The target is the Peptidase M1 membrane alanine aminopeptidase domain-containing protein from Cloacimonadota bacterium.

Target sequence: MNEDRFENLLKDFFRTYKGKDASTEDFKRIVEKHCGENMDWFFNQWIYGTDIPTYKFSYYTSEKPDGKYLINCRVVQEDVPDDFKMYVPLTIKFKGDQFAHLRITVDKPIKEFSFPSPMKPEKIIFNEFNSVLAKVKYVKY

Starting minibinder sequence: MNFRELMDLLYEALRRIENGDNNPLEWFKRQTAGIKSPESKELAEIVSFFLGFLVKLIDELAKRLGTKKEAARYVYQIVKELEYMM

A model of the two together, with the target as the first chain:
Amino acid sequence: MNEDRFENLLKDFFRTYKGKDASTEDFKRIVEKHCGENMDWFFNQWIYGTDIPTYKFSYYTSEKPDGKYLINCRVVQEDVPDDFKMYVPLTIKFKGDQFAHLRITVDKPIKEFSFPSPMKPEKIIFNEFNSVLAKVKYVKY
Amino acid sequence: MNFRELMDLLYEALRRIENGDNNPLEWFKRQTAGIKSPESKELAEIVSFFLGFLVKLIDELAKRLGTKKEAARYVYQIVKELEYMM
């Protein structure tokens, strides 16, 4: 069983700064240590910036030669800088209360992507339950 | 109490701030007061320390976002994104 990296990050943060007044930059250093990479993009986006994205979501379904389906999606990200990045949940609902969940990375103003599906979707829900802080509009592909 | 359960309490504390709770650290301490195991006590202290940091961040961001309610929702998202990246 793999160790939880976020748990270890918080342990390190606590043990390093217990009894001290940790700054945002102190926390950033701990995050970068545990991620193994520079995290300016995250901190600039979320802590130093306060933009809330608007997503315009559209899709269409095509039938593959094997009788299964390809779901073709387009996400337009507006009201944020071009390099804004978000991990957004996507829910595919099928007939009979069956569903699939996936999470997509939106890191550019227009993201187009496709994925296979064994059945034709009844509908696709972008950001179900407002899981991420965003405005969502459903538009025509 | 394991780490997942403590993080669930942390997310609830953030929702409570969004809904007007002025003392989320005290609420968190009450929810964890019955923990007996030394390992679980340390985990609770770790998560409580992080919540303390987040409360300060919420106060700072509220100045830019206009309300504590909006800041708490924003910080909730920050933690969700950070946890997902790990």

All structures and effects on binding here are computed predictions, not measurements.

Problem: Predict the consequence of the binder edits F3L, F49Y and E81Q for target engagement.

Solution: Probably no change, so the starting design remains the parent sequence. Y49 keeps the ring contacts and adds hydrogen bonds to the target backbone at Y17 and K20, as Q81 does at Y87. L3 loses target D4, F6 and L10, which may offset those gains.

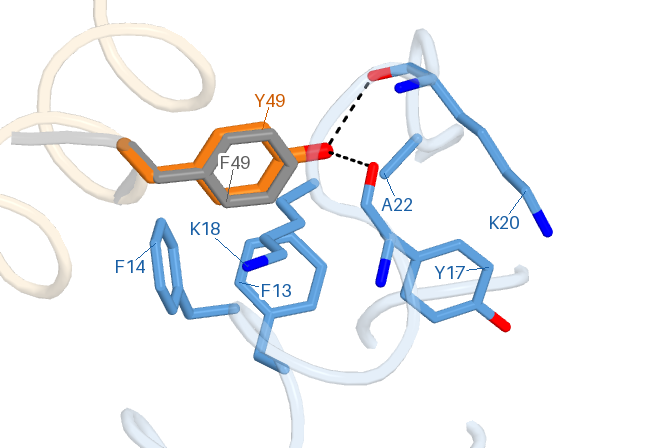
F49Y beside target F13, F14, Y17 and K20, with the old side chain gray, the new one orange and target residues blue. In every panel, a dashed line is a polar contact in that particular model; a bond that most other predictions lack is treated as absent in the text.

Problem: Is Y74R expected to enhance or reduce affinity?

Solution: Neither is expected. Tyrosine hydrogen-bonds to the target backbone at W46 and G49, and arginine extends this to Q45, T50 and D51. Arginine suits backbone carbonyls, yet the extra bonds bring no evident benefit in this variant.

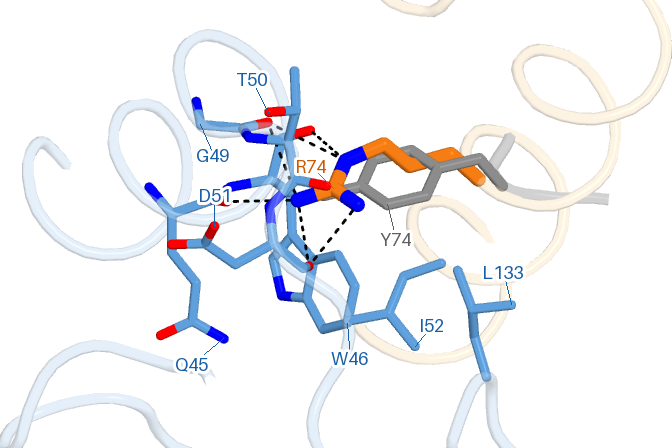
Y74R beside target Q45, W46, G49, T50 and D51.

Problem: Suppose E81W were present. Would predicted binding be poorer?

Solution: No, about as good as before. Tryptophan trades target F42 and W46 for Y87, while binder Q77 loses its hydrogen bond to target L133. The bulk seems merely to rearrange contacts.

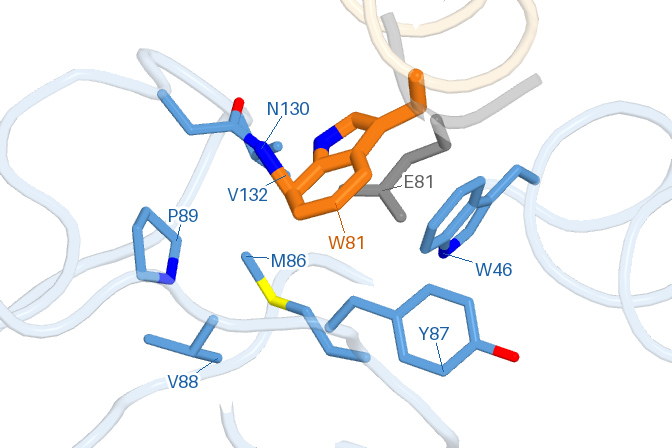
E81W beside target W46, M86 and Y87.

Problem: Do L43N and E83K bring stronger predicted binding than the parent sequence has?

Solution: No, it roughly matches. K83 forms a salt bridge with target E3, but N43 only grazes target E7, where leucine rested. The effects may cancel.

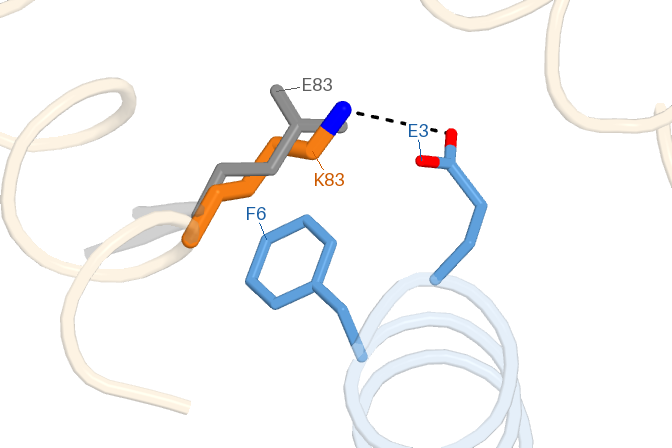
E83K beside target E3 and F6.

Problem: How does the M86H variant fare against the target compared with the parent sequence?

Solution: About equally, by prediction. The binder's last residue still lies against target R5, F6, L9 and C35, and gains a backbone hydrogen bond to target N2. Methionine appears replaceable here.

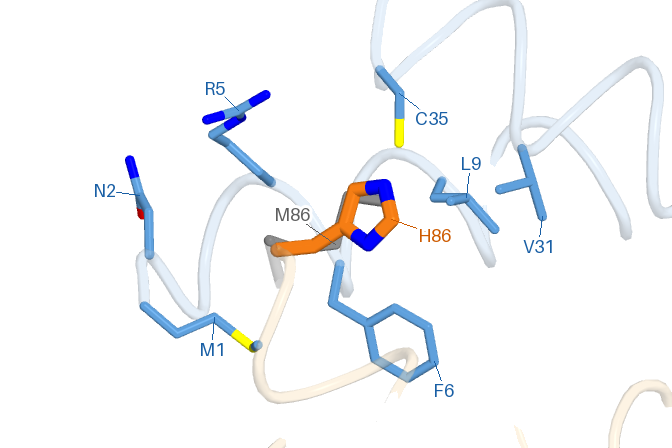
M86H beside target N2, R5, F6, L9 and C35.

Problem: Predict how F3K, L57Q and L61W affect engagement.

Solution: Probably no change. K3 gives up target F6 and L10 but pairs with acidic D4. Q57 leaves target I47 to hydrogen-bond with T24, while W61 takes over against I47, perhaps compensating.

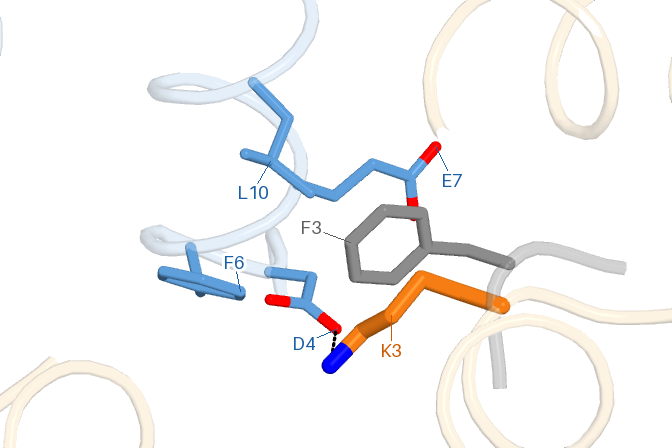
F3K beside target D4, F6, E7 and L10.

Problem: Are E83L and M85F expected to raise or lower affinity?

Solution: Neither is expected. L83 touches target F6, as glutamate did. F85 occupies much the same largely nonpolar patch as methionine, exchanging target F42 for C35 and E37.

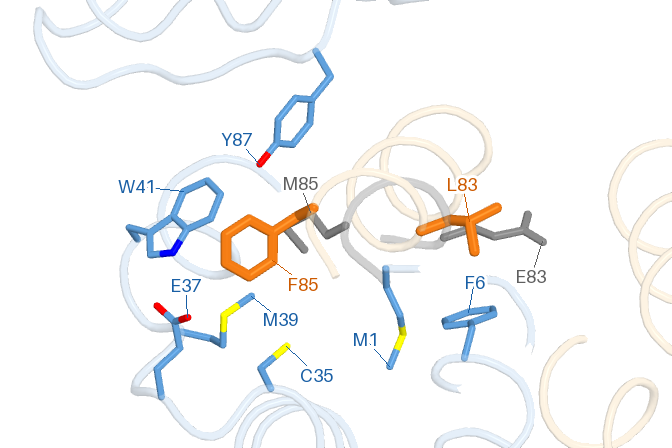
M85F and E83L beside target F6, C35, M39, W41 and Y87.

Problem: Suppose I46V, Y74R and M86N were present. Would modelled binding be poorer?

Solution: No, about the same. V46 retains target L10, K11 and F14, and R74 again makes its wider backbone network. Polar N86 loses target L9 and C35. No edit has been carried forward so far.

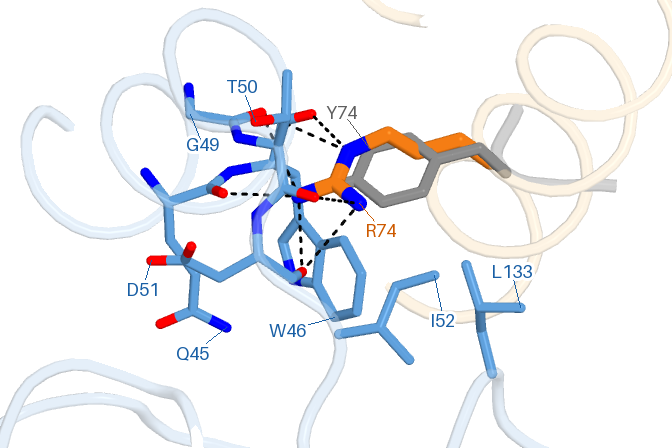
Y74R beside target Q45, W46, D51 and L133.

Problem: Do Q77Y and E83K bring stronger predicted binding than the parent sequence has?

Solution: Yes, and both enter the parent sequence. Y77 stays against target V132 and L133, leaves W46, and hydrogen-bonds to the backbone of N130 instead of L133. K83 replaces a negative charge near target E3 with a salt bridge. E83K made no difference alongside L43N, which hints at a role for tyrosine, but neither edit is isolated.

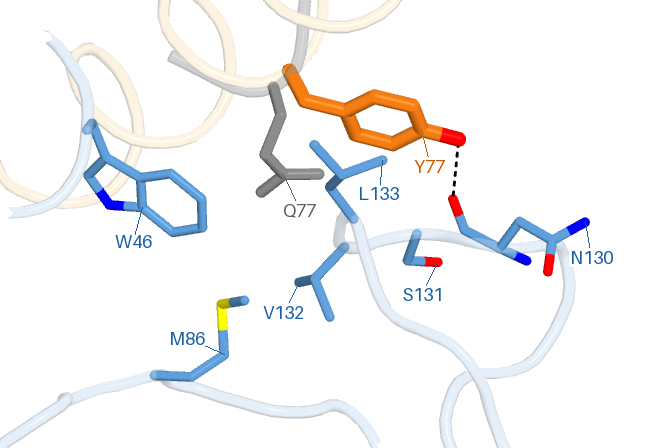
Q77Y beside target W46, N130, V132 and L133.

Problem: How does the variant with R64S, L82Y and M85L compare with the parent sequence?

Solution: It is predicted to fare worse and is dropped. Short S64 loses arginine's hydrogen bonds to the target backbone at I47 and Y48. Y82 loses target F27 and V31, suggesting a poor fit in that nonpolar site, and L85 loses target M39. Any of these could be responsible.

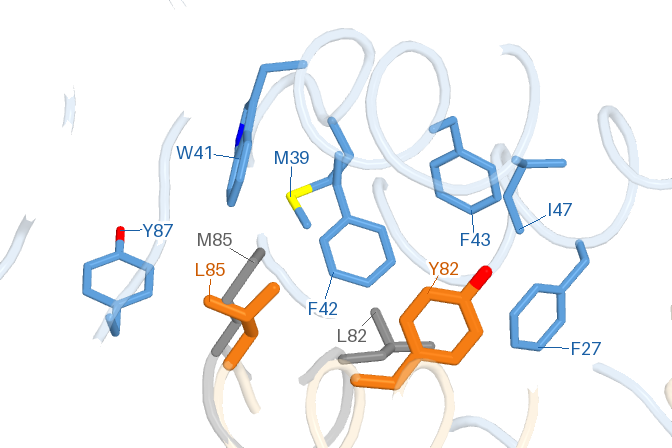
L82Y and M85L beside target F27, M39, W41, F42 and Y87.

Problem: Predict the consequence of I46M for engagement.

Solution: Probably no change. Methionine meets target L10, K11 and F14, just as isoleucine and valine do, so this site seems to accept various nonpolar shapes.

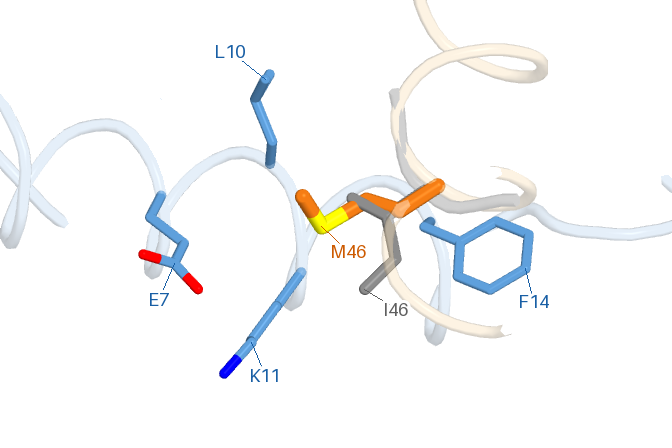
I46M beside target L10, K11 and F14.

Problem: Are E42D and E45D expected to enhance or reduce affinity?

Solution: Neither is expected. Shortening binder residue 42 breaks its salt bridge with target R15, while D45 still reaches target F14. That bridge apparently contributes little.

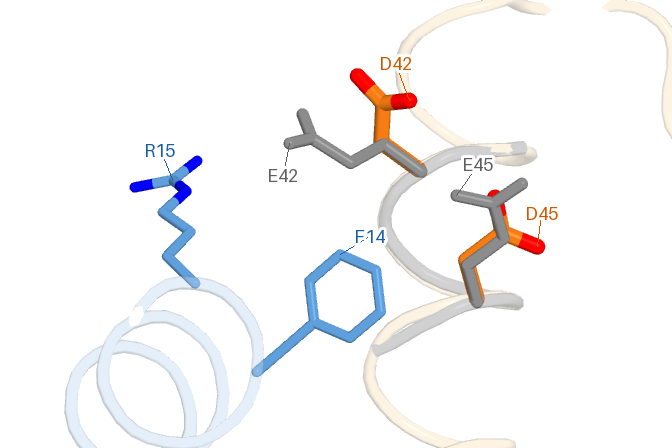
E42D and E45D beside target F14 and R15.

Problem: Suppose E42W were present. Would predicted binding be poorer?

Solution: No, about as good as before. Tryptophan replaces the salt bridge by lying against target K11 and R15, again suggesting a tolerant position.

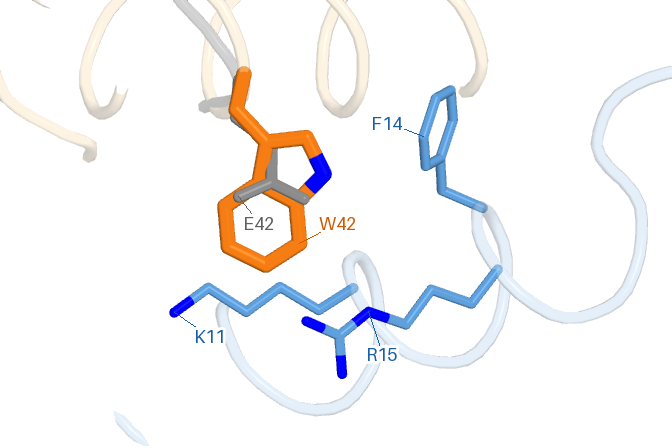
E42W beside target K11, F14 and R15.

Problem: Does Y77I bring stronger computed binding than the parent sequence has?

Solution: No, predicted binding weakens, so Y77 stays. Isoleucine keeps target V132 and L133 but has no hydroxyl to bond with the N130 backbone, and binder Y74 loses contact with target T50. Tyrosine's reach, its hydroxyl or both may matter.

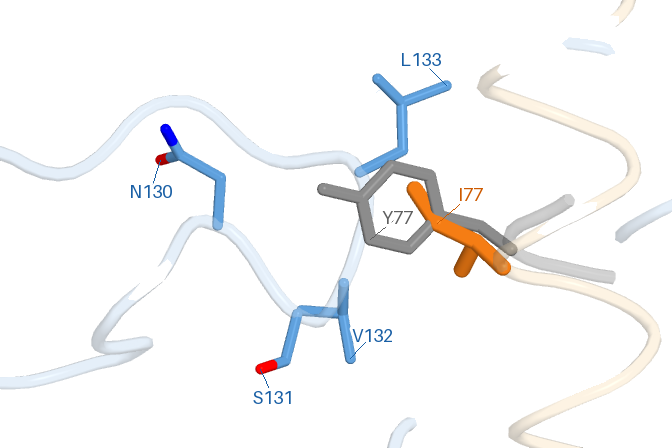
Y77I beside target N130, V132 and L133.

Problem: How does Y74R fare against the parent sequence that now holds Y77 and K83?

Solution: It is predicted to fare better and is kept. Arginine preserves tyrosine's contacts with target W46, G49, T50 and L133, and adds backbone hydrogen bonds at Q45, T50 and D51. The same network brought no gain earlier, so the contacts do not explain the difference. The benefit seems to depend on the edits already present, perhaps Y77, one helical turn away.

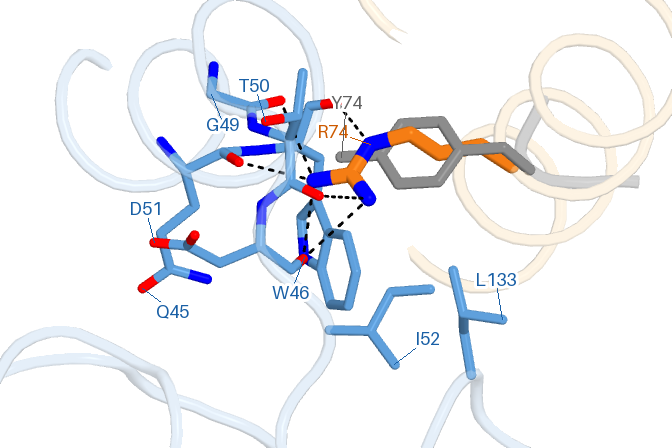
Y74R beside target Q45, W46, G49, T50 and D51.

Problem: Predict the consequence of L61V, R73H and E81Y for engagement.

Solution: Probably stronger engagement, and all three are carried forward. Where glutamate touched only target F42, Y81 also meets target M86, Y87, S131 and V132 and hydrogen-bonds to the Y87 backbone. Binder residues 61 and 73 remain marginal contacts, making Y81 a plausible but unproven cause. Nearby, binder K80 gains a bond to the target backbone at F129, while binder Y77 loses its bond to N130 yet rests against it, so that bond seems dispensable here.

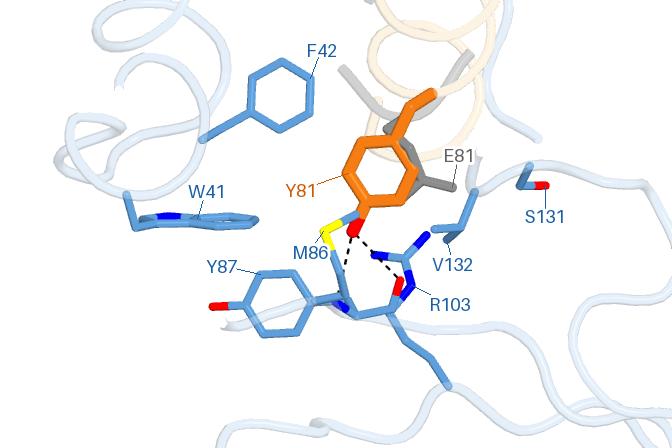
E81Y beside target F42, M86, Y87, S131 and V132.

Problem: Are F50N and E60Q expected to raise or lower affinity?

Solution: Neither is expected, and the parent sequence stands. N50 gives up target F6, F13 and F27 but hydrogen-bonds to the L10 backbone, and Q60 keeps the bond to target T24. A new salt bridge between binder E45 and target K18 may help offset the lost aromatic contacts.

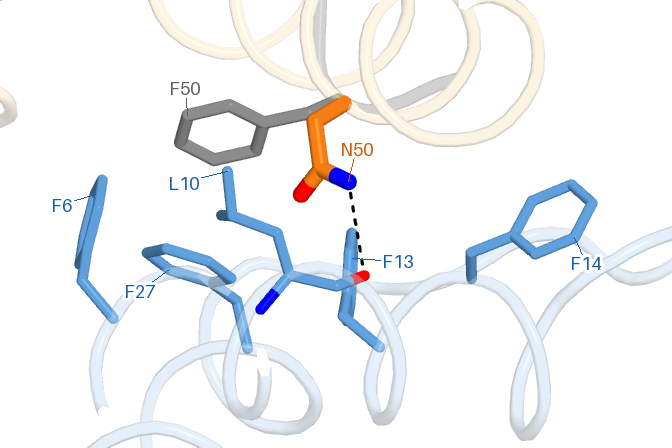
F50N beside target F6, L10, F13 and F27.

The best design overall carries L61V, R73H, Y74R, Q77Y, E81Y and E83K. It is predicted to bind far better than the start, with a confidently modelled interface.

Final sequence: MNFRELMDLLYEALRRIENGDNNPLEWFKRQTAGIKSPESKELAEIVSFFLGFLVKLIDEVAKRLGTKKEAAHRVYYIVKYLKYMM

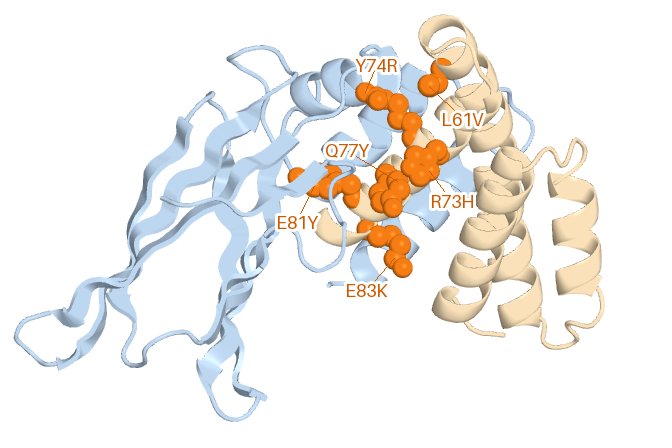
The final complex, with the target pale blue, the binder pale orange and side chains that differ from the start as orange spheres.

The predictions favor a binder that lays two helices across the target's aromatic, nonpolar surface. On the binder's third helix, I46, F49, F50 and F53 cover target L10, F13, F14 and F27. On the fourth, I78 and L82 between them cover target F27, V31, F42 and W46.

The favored edits cluster on the fourth helix. Arginine at 74 bonds to the target backbone, helping once Y77 and K83 are present. Tyrosine at 77 reaches target N130, tyrosine at 81 offers a ring and a hydrogen bond near target Y87, and lysine at 83 complements target E3, although these three each arrive with other edits.

Binder positions 42, 46 and 86 tolerate substitution, as does 50 in the one combination tried. The predictions disfavor isoleucine at 77, and also the combination of serine at 64, tyrosine at 82 and leucine at 85. An added hydrogen bond or salt bridge often leaves predicted binding unchanged, so each is best judged in the sequence that will carry it.